# Reshaping a minibinder against a Bacteroides cellulosilyticus sorting domain protein

The surface covered by this binder consists of several beta strands and an adjoining loop, with hydrophobic and charged side chains close together. It belongs to a T9SS type A sorting domain-containing protein from Bacteroides cellulosilyticus, and the sequence shown may be a single domain of it. Every structure and effect described here is computed, and none comes from a binding measurement.

Target sequence: MYRSIDINKEGNIKIKYELKQNNDISLLLYDLEGRQLFAKSAVSQLSGHYHETIQIEKQSRGKYLLIIIVGDKKYVEKIVKF

Starting minibinder, 79 residues: MEKIKAGDLSLEWDPEEDEVIIWKTKKNKNKIPIYLFDKKDLEDKRMRKKLEKVVKIFEKNKNSKDTKKILKEIKKVLQ

A model of the two together, with the target as the first chain:
Amino acid sequence: MYRSIDINKEGNIKIKYELKQNNDISLLLYDLEGRQLFAKSAVSQLSGHYHETIQIEKQSRGKYLLIIIVGDKKYVEKIVKF
Amino acid sequence: MEKIKAGDLSLEWDPEEDEVIIWKTKKNKNKIPIYLFDKKDLEDKRMRKKLEKVVKIFEKNKNSKDTKKILKEIKKVLQ
Repeated sequence: MYRSIDINKEGNIKIKYELKQNNDISLLLYDLEGRQLFAKSAVSQLSGHYHETIQIEKQSRGKYLLIIIVGDKKYVEKIVKF
Repeated sequence: MEKIKAGDLSLEWDPEEDEVIIWKTKKNKNKIPIYLFDKKDLEDKRMRKKLEKVVKIFEKNKNSKDTKKILKEIKKVLQ
């Protein structure tokens, strides 16, 4: 699945992805202590291009793990906040 | 997908993404991610050496139920 994850100066995670067919999408964000910082669960989406933003400006510098669930497939991404 | 379990932890290889993920299963059966060795990490000699040590920790603790002890050992390697 095409996807692009970036973090801007304000500490916002910008998520871009393409769905080539209709699917259910979940976005989950965790810190390395296992704390869930964001959850958007099982949203039905048509094929197309999507942009999502997760605000973590108030979170400490460090590493975070984003899970993108597309149907039954889990994609895990590492994010570093400076 | 290949995986090794120790306590509530699993070490899973995703050949499609060329990644290794450590998961923790919670009491409600949900999995949370603990660590990701991405493709760049798997190409890095230092990170591959760390992964080898993590695999040995999983193998040594295959029959252990002490997830907190296992996780502490893993985090010491990954620091």

All substitutions are in the binder. Each trial modifies the best design so far, called the reference, and is compared with it.

Trial 1. Glutamate 16 to aspartate, isoleucine 21 to arginine, leucine 36 to phenylalanine and aspartate 41 to glutamate are made together. Computed binding goes down sharply. In the reference, the binder's loop residue Glu16 and helix residue Asp41 form salt bridges with target Lys73 and Lys78, respectively. Its strand residues Ile21 and Leu36 lie against target Val76, with Leu36 also reaching Glu77 and Lys78. The variant cannot be placed reliably on the target, so the cause stays open.

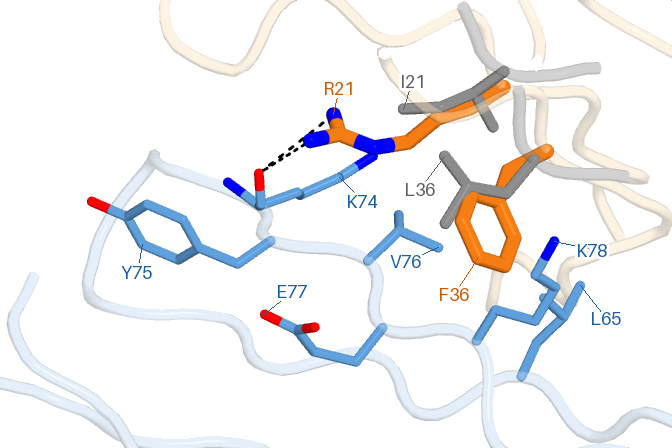
Leucine 36 to phenylalanine and isoleucine 21 to arginine near target Val76, Glu77 and Lys78, with old side chains gray, new ones orange and target residues blue. These views use one predicted model apiece and draw its polar contacts as dashes; only those that persist from model to model count as bonds in the text.

Trial 2. Isoleucine 32 to glycine, tyrosine 35 to phenylalanine, leucine 36 to tyrosine and aspartate 38 to phenylalanine are strongly disfavored by the calculation. No dependable bound structure emerges. The first three sit in the binder's fourth strand, where Ile32 rests on target Tyr30 and Gly34. Glycine gives up that side chain, and phenylalanine cannot replace the salt bridge from the binder's loop residue Asp38 to target Lys78. Either loss could contribute.

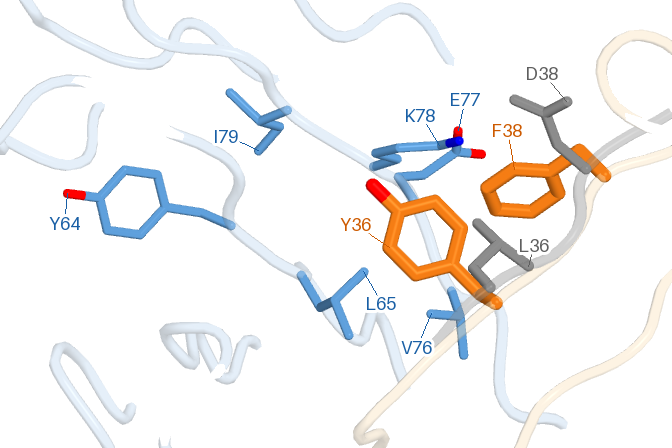
Leucine 36 to tyrosine and aspartate 38 to phenylalanine, with target Leu65, Val76, Glu77 and Lys78.

Trial 3. For glutamate 17 to glutamine, glutamate 19 to aspartate, aspartate 41 to glutamine and lysine 75 to leucine, the predicted effect is strongly negative. The binder's position again becomes uncertain. In the reference, its loop residue Glu17 pairs with target Arg3 and leans on target Tyr75, while its Glu19 and Lys75 only graze the surface. Neutralizing both Glu17 and Asp41 plausibly weakens attraction to the target's positive charges, though neither change is isolated.

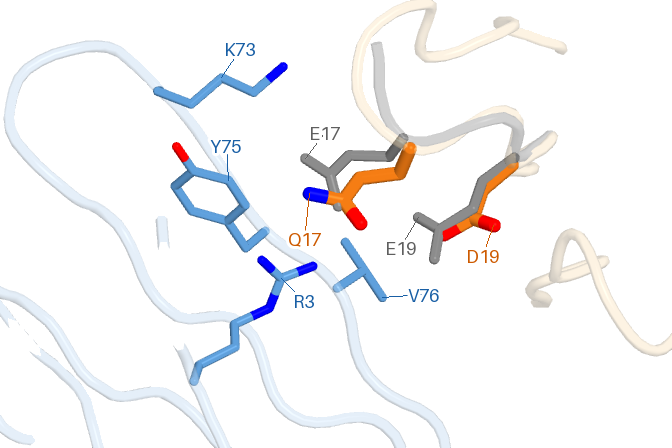
Glutamate 17 to glutamine and glutamate 19 to aspartate, with target Arg3, Lys73, Tyr75 and Val76.

Trial 4. Isoleucine 21 to threonine, in the third strand, is favored by the calculation and enters the reference. Threonine keeps a branched shape but is smaller and more polar, and it touches target Val76 more lightly. The contacts do not explain the gain.

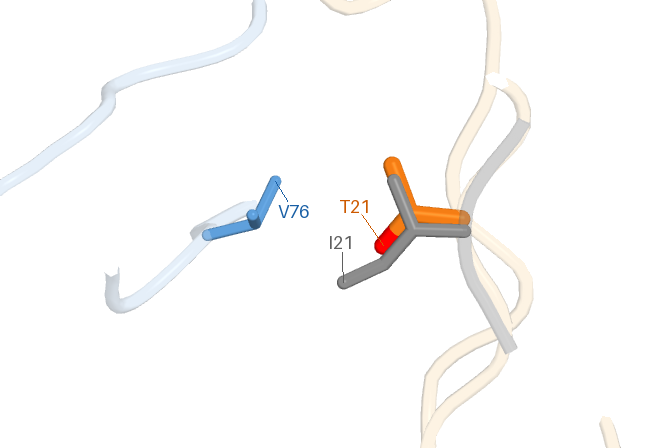
Isoleucine 21 to threonine beside target Val76.

Trial 5. With leucine 36 to asparagine, computed binding goes down, so leucine stays. Asparagine still meets target Val76 and adds a backbone hydrogen bond with target Lys78, but loses the packing against Glu77 and Lys78. A short polar side chain probably covers the carbon-rich stems of these charged residues less well.

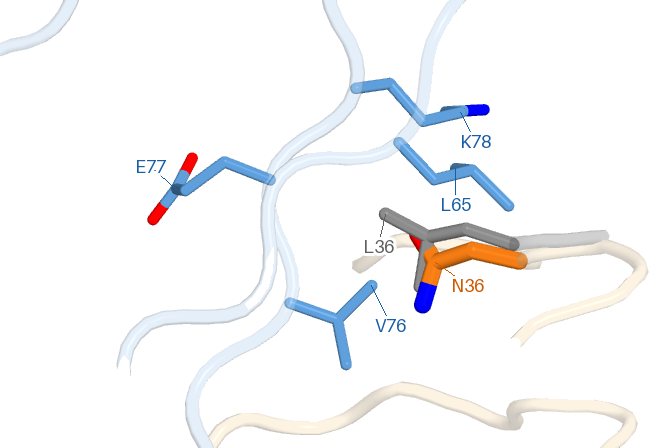
Leucine 36 to asparagine, with target Leu65, Val76, Glu77 and Lys78.

Trial 6. Proline 33 to isoleucine has a large negative predicted effect. In the binder's fourth strand, Pro33 nestles against target Tyr30, Leu65 and Ile67. Isoleucine is also hydrophobic, yet the variant has no convincing bound arrangement. Proline's compact ring, or its restraint on the backbone, may be what this site needs.

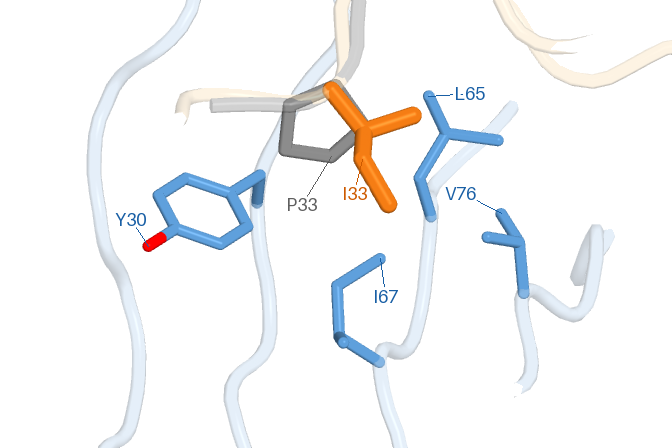
Proline 33 to isoleucine, with target Tyr30, Leu65, Ile67 and Val76.

Trial 7. Asparagine 30 to glutamate, in the same strand, raises computed binding and is carried forward. Asparagine makes no lasting contact, whereas glutamate forms a hydrogen bond with target Tyr30. Its extra carbon likely brings the polar tip within reach.

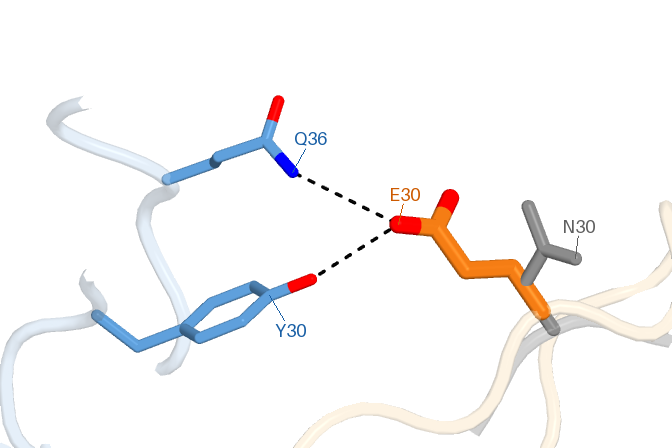
Asparagine 30 to glutamate near target Tyr30 and Gln36.

Trial 8. The calculation favors tyrosine 35 to tryptophan, which joins the reference. Tyrosine only brushes target Leu65, while tryptophan settles against Leu32 in the target's loop. The broader ring probably buries more hydrophobic surface. Lys75, in the binder's third helix, also gains a hydrogen bond to the backbone of that leucine.

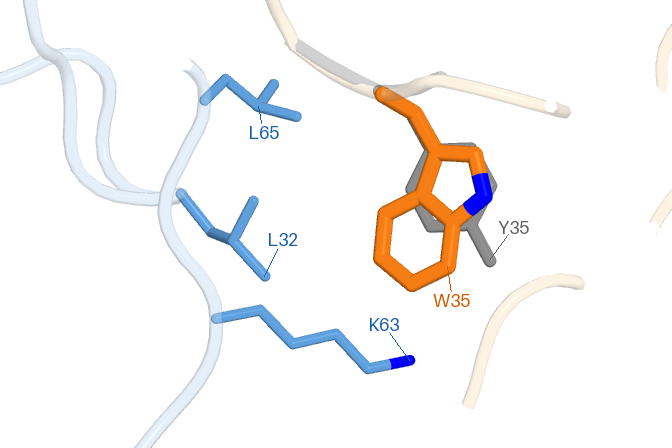
Tyrosine 35 to tryptophan, with target Leu32, Lys63 and Leu65.

Trial 9. Glutamate 17 to glutamine, tryptophan 23 to phenylalanine and lysine 31 to methionine send computed binding far down. The binder's Gln17 keeps only a hydrogen bond to target Arg3 in place of the salt bridge, though it still leans on target Tyr75. In the third strand, Phe23 meets target Ile67, Lys74 and Val76 as tryptophan does, but with a smaller ring. The binder's Met31 gains packing on target Lys74 and its Glu30 bonds to target Gln36, while its Lys75 loses the backbone bond. The lost charge pair and reduced ring are both plausible causes.

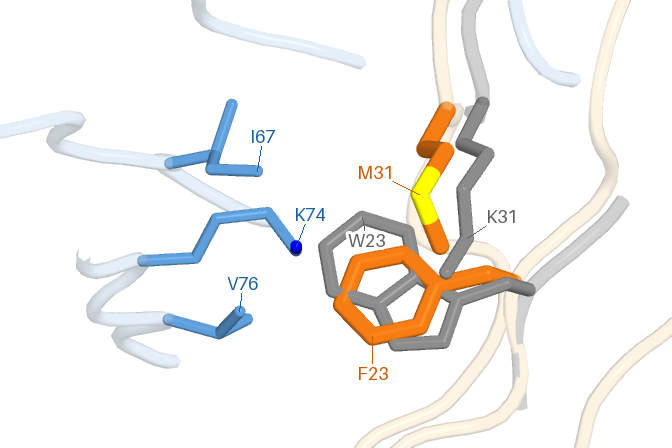
Tryptophan 23 to phenylalanine and lysine 31 to methionine, with target Ile67, Lys74 and Val76.

Trial 10. Tryptophan 23 to aspartate, lysine 31 to tyrosine and leucine 36 to methionine are heavily disfavored by the calculation. No trustworthy complex is obtained. The binder's Lys31 has little contact to lose, so suspicion falls mainly on replacing its Trp23 with a small charged group beside target Ile67 and Val76.

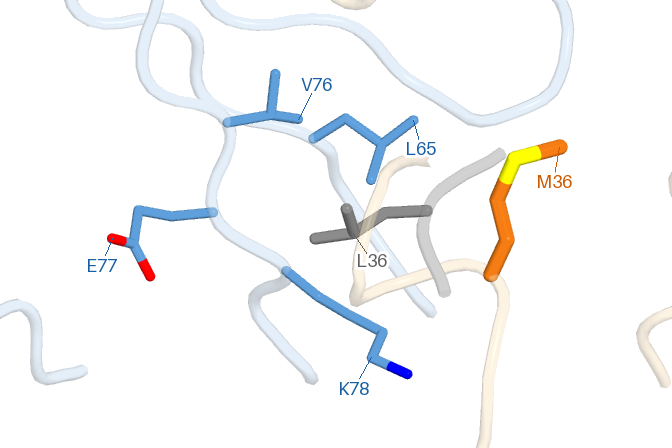
Leucine 36 to methionine, with target Leu65, Val76, Glu77 and Lys78.

Trial 11. Serine 10 to alanine, tryptophan 13 to proline, lysine 24 to leucine and isoleucine 32 to valine have a positive predicted effect, and all are kept. The first three, in the second and third strands, have no persistent target contact before or after. The binder's Val32 preserves the packing on target Tyr30 and Gly34. Elsewhere, its Lys26 gains a hydrogen bond to the backbone of target Gly34 and its Lys75 pairs with target Glu33, while its Trp23 leaves target Lys74. The binder may settle slightly differently, but no single substitution can be credited.

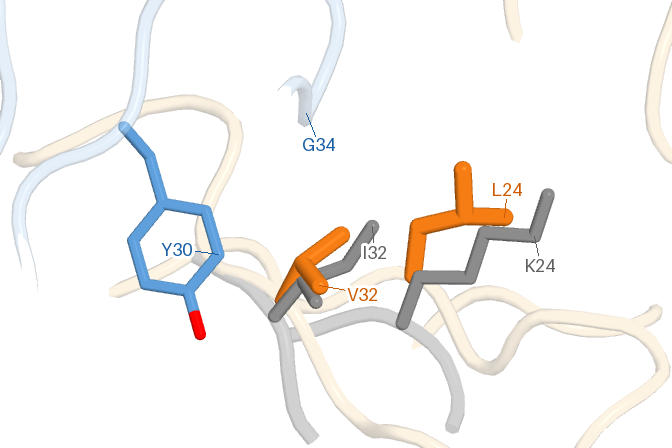
Isoleucine 32 to valine and lysine 24 to leucine, with target Tyr30 and Gly34.

Trial 12. Glutamate 52 to aspartate leaves computed binding about level, and the reference stands. The position is in the second helix, where neither side chain engages the target.

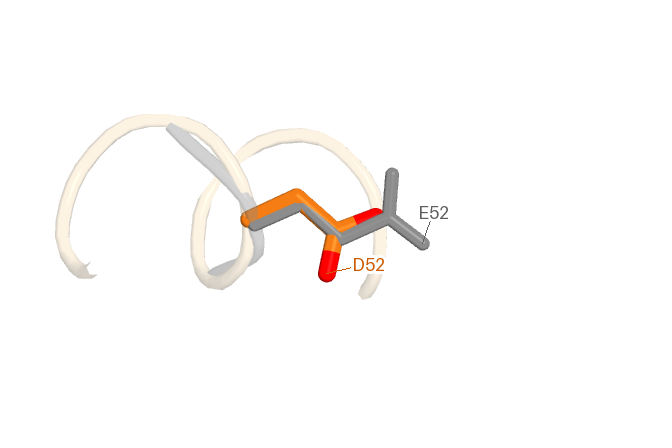
Glutamate 52 to aspartate, with no target residue near enough to draw.

Trial 13. For tryptophan 35 to phenylalanine, the predicted effect is negative, so tryptophan remains. Phenylalanine loses the packing on target Leu32 and only skims target Leu65, much as tyrosine does. The binder's Val32 also slips off target Gly34. Together with trial 8, this suggests that the larger ring is needed to reach the loop.

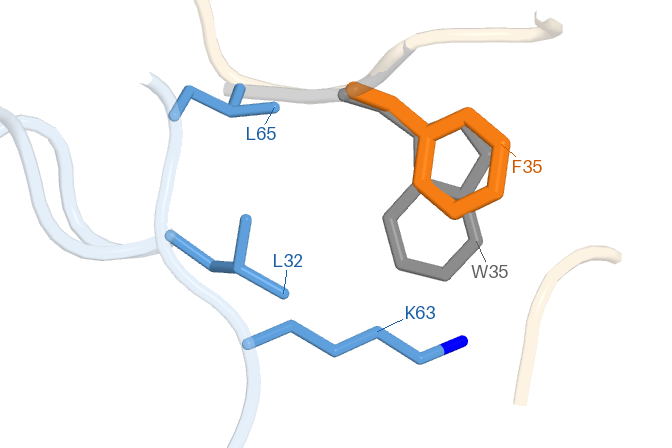
Tryptophan 35 to phenylalanine, with target Leu32, Lys63 and Leu65.

Trial 14. Glutamate 30 to glutamine is neither favored nor disfavored by the calculation, and glutamate stays. In this reference, the binder's Glu30 makes only glancing contact with target Tyr30 and Gln36, while glutamine forms a hydrogen bond to the tyrosine. Length and polarity appear to matter more here than charge.

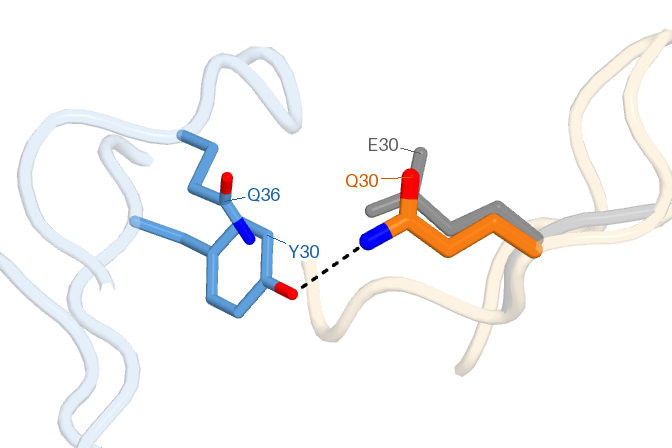
Glutamate 30 to glutamine near target Tyr30 and Gln36.

Trial 15. On changing proline 33 to tyrosine, computed binding drops steeply. As with isoleucine, the binder cannot be positioned with confidence. Both results suggest that the site formed by target Tyr30, Leu65 and Ile67 suits proline's shape better than added bulk.

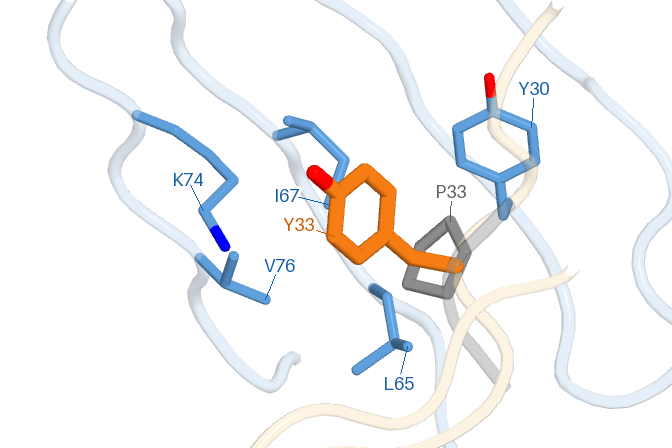
Proline 33 to tyrosine, with target Tyr30, Leu65, Ile67, Lys74 and Val76.

Trial 16. Glutamate 19 to asparagine, glutamate 52 to aspartate and lysine 75 to arginine are favored by the calculation and become part of the reference. In the third strand, Asn19 grazes target Val76 just as glutamate does. The binder's Arg75 trades the salt bridge with target Glu33 for a hydrogen bond to the backbone of target Leu32. Its Trp23 regains target Lys74, although its Glu17 now lies near the like-charged target Glu77. Since the substitution at 52 is neutral alone, the gain probably comes from position 19, position 75 or both.

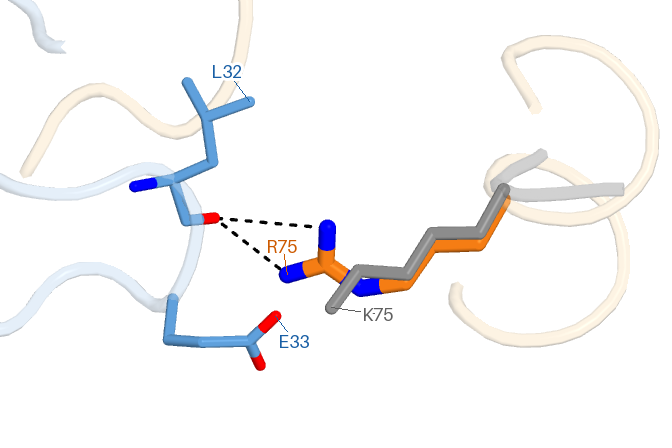
Lysine 75 to arginine beside target Leu32 and Glu33.

Trial 17. Leucine 36 to methionine has essentially no predicted effect and is not kept. Methionine preserves the packing on target Val76, Glu77 and Lys78 and adds a backbone hydrogen bond with Lys78, while the binder's Trp23 loses target Lys74. Unlike asparagine, it seems to supply enough nonpolar surface, which also makes it an unlikely culprit in trial 10.

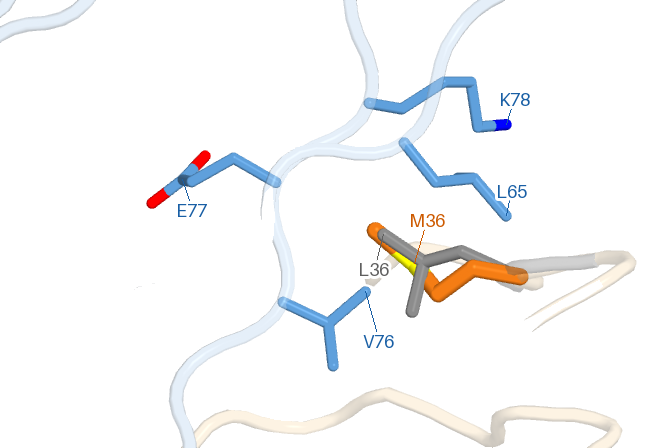
Leucine 36 to methionine, with target Leu65, Val76, Glu77 and Lys78.

Trial 18. With aspartate 14 to tyrosine, glutamate 16 to histidine, glutamate 17 to arginine and glutamate 30 to alanine, computed binding goes down by a wide margin. The salt bridges from the binder's Asp14, in its second strand, and Glu16 to target Lys73 disappear, as does the one from its Glu17 to target Arg3. The hydrogen bond to target Tyr30 goes too. Of the new residues, only Tyr14 touches the target, faintly, at Lys74 and Tyr75. Stripping acids from beside a basic patch is the likely explanation, though their separate shares are unknown.

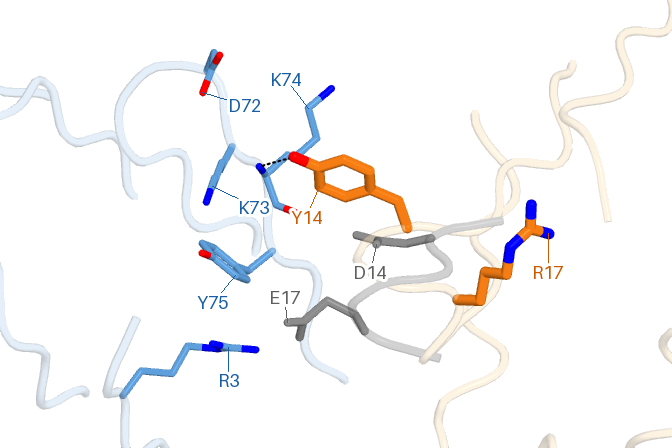
Aspartate 14 to tyrosine and glutamate 17 to arginine, with target Arg3, Lys73, Lys74 and Tyr75.

The best design is the reference from trial 16, which carries the substitutions of trials 4, 7, 8, 11 and 16. Its predicted binding is far better than that of the starting design, and its interface is modelled with confidence.

Final sequence: MEKIKAGDLALEPDPEEDNVTIWLTKKNKEKVPIWLFDKKDLEDKRMRKKLDKVVKIFEKNKNSKDTKKILKEIRKVLQ

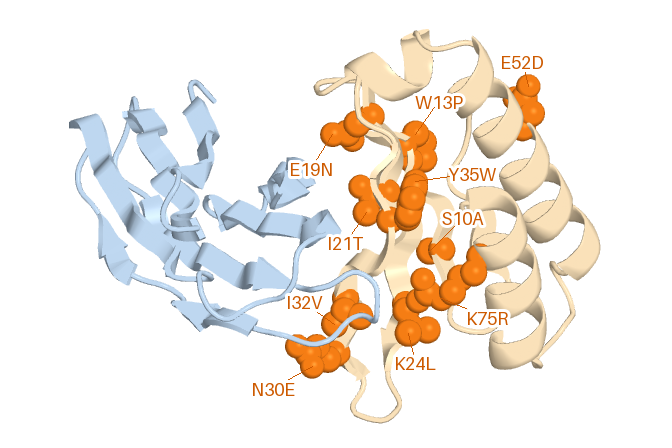
The whole final complex, with the target pale blue, the binder pale orange and side chains that differ from the start as orange spheres.

On this target, the predictions favor a nonpolar center flanked by acidic side chains. In the center, the binder's Pro33 fits against target Tyr30, Leu65 and Ile67, and its Trp23 covers target Ile67, Lys74 and Val76. Leucine or methionine suits binder position 36, threonine is preferred to isoleucine at 21, and valine serves at 32. On the flanks, the binder's Asp14 and Glu16 face target Lys73, its Glu17 faces target Arg3, and its Asp38 and Asp41 face target Lys78, although these acids are only ever changed in groups.

The predictions also favor tryptophan at binder position 35 to reach target Leu32, and glutamate or glutamine at 30 to reach target Tyr30. The binder's Lys26 and Arg75 offer hydrogen bonds to the backbone of the target's loop. The calculations argue against bulkier replacements for the binder's Pro33, a smaller ring at 35 and a short polar residue at 36. Less directly, they warn against shrinking its Trp23 or removing the acids that meet the target's positive charges.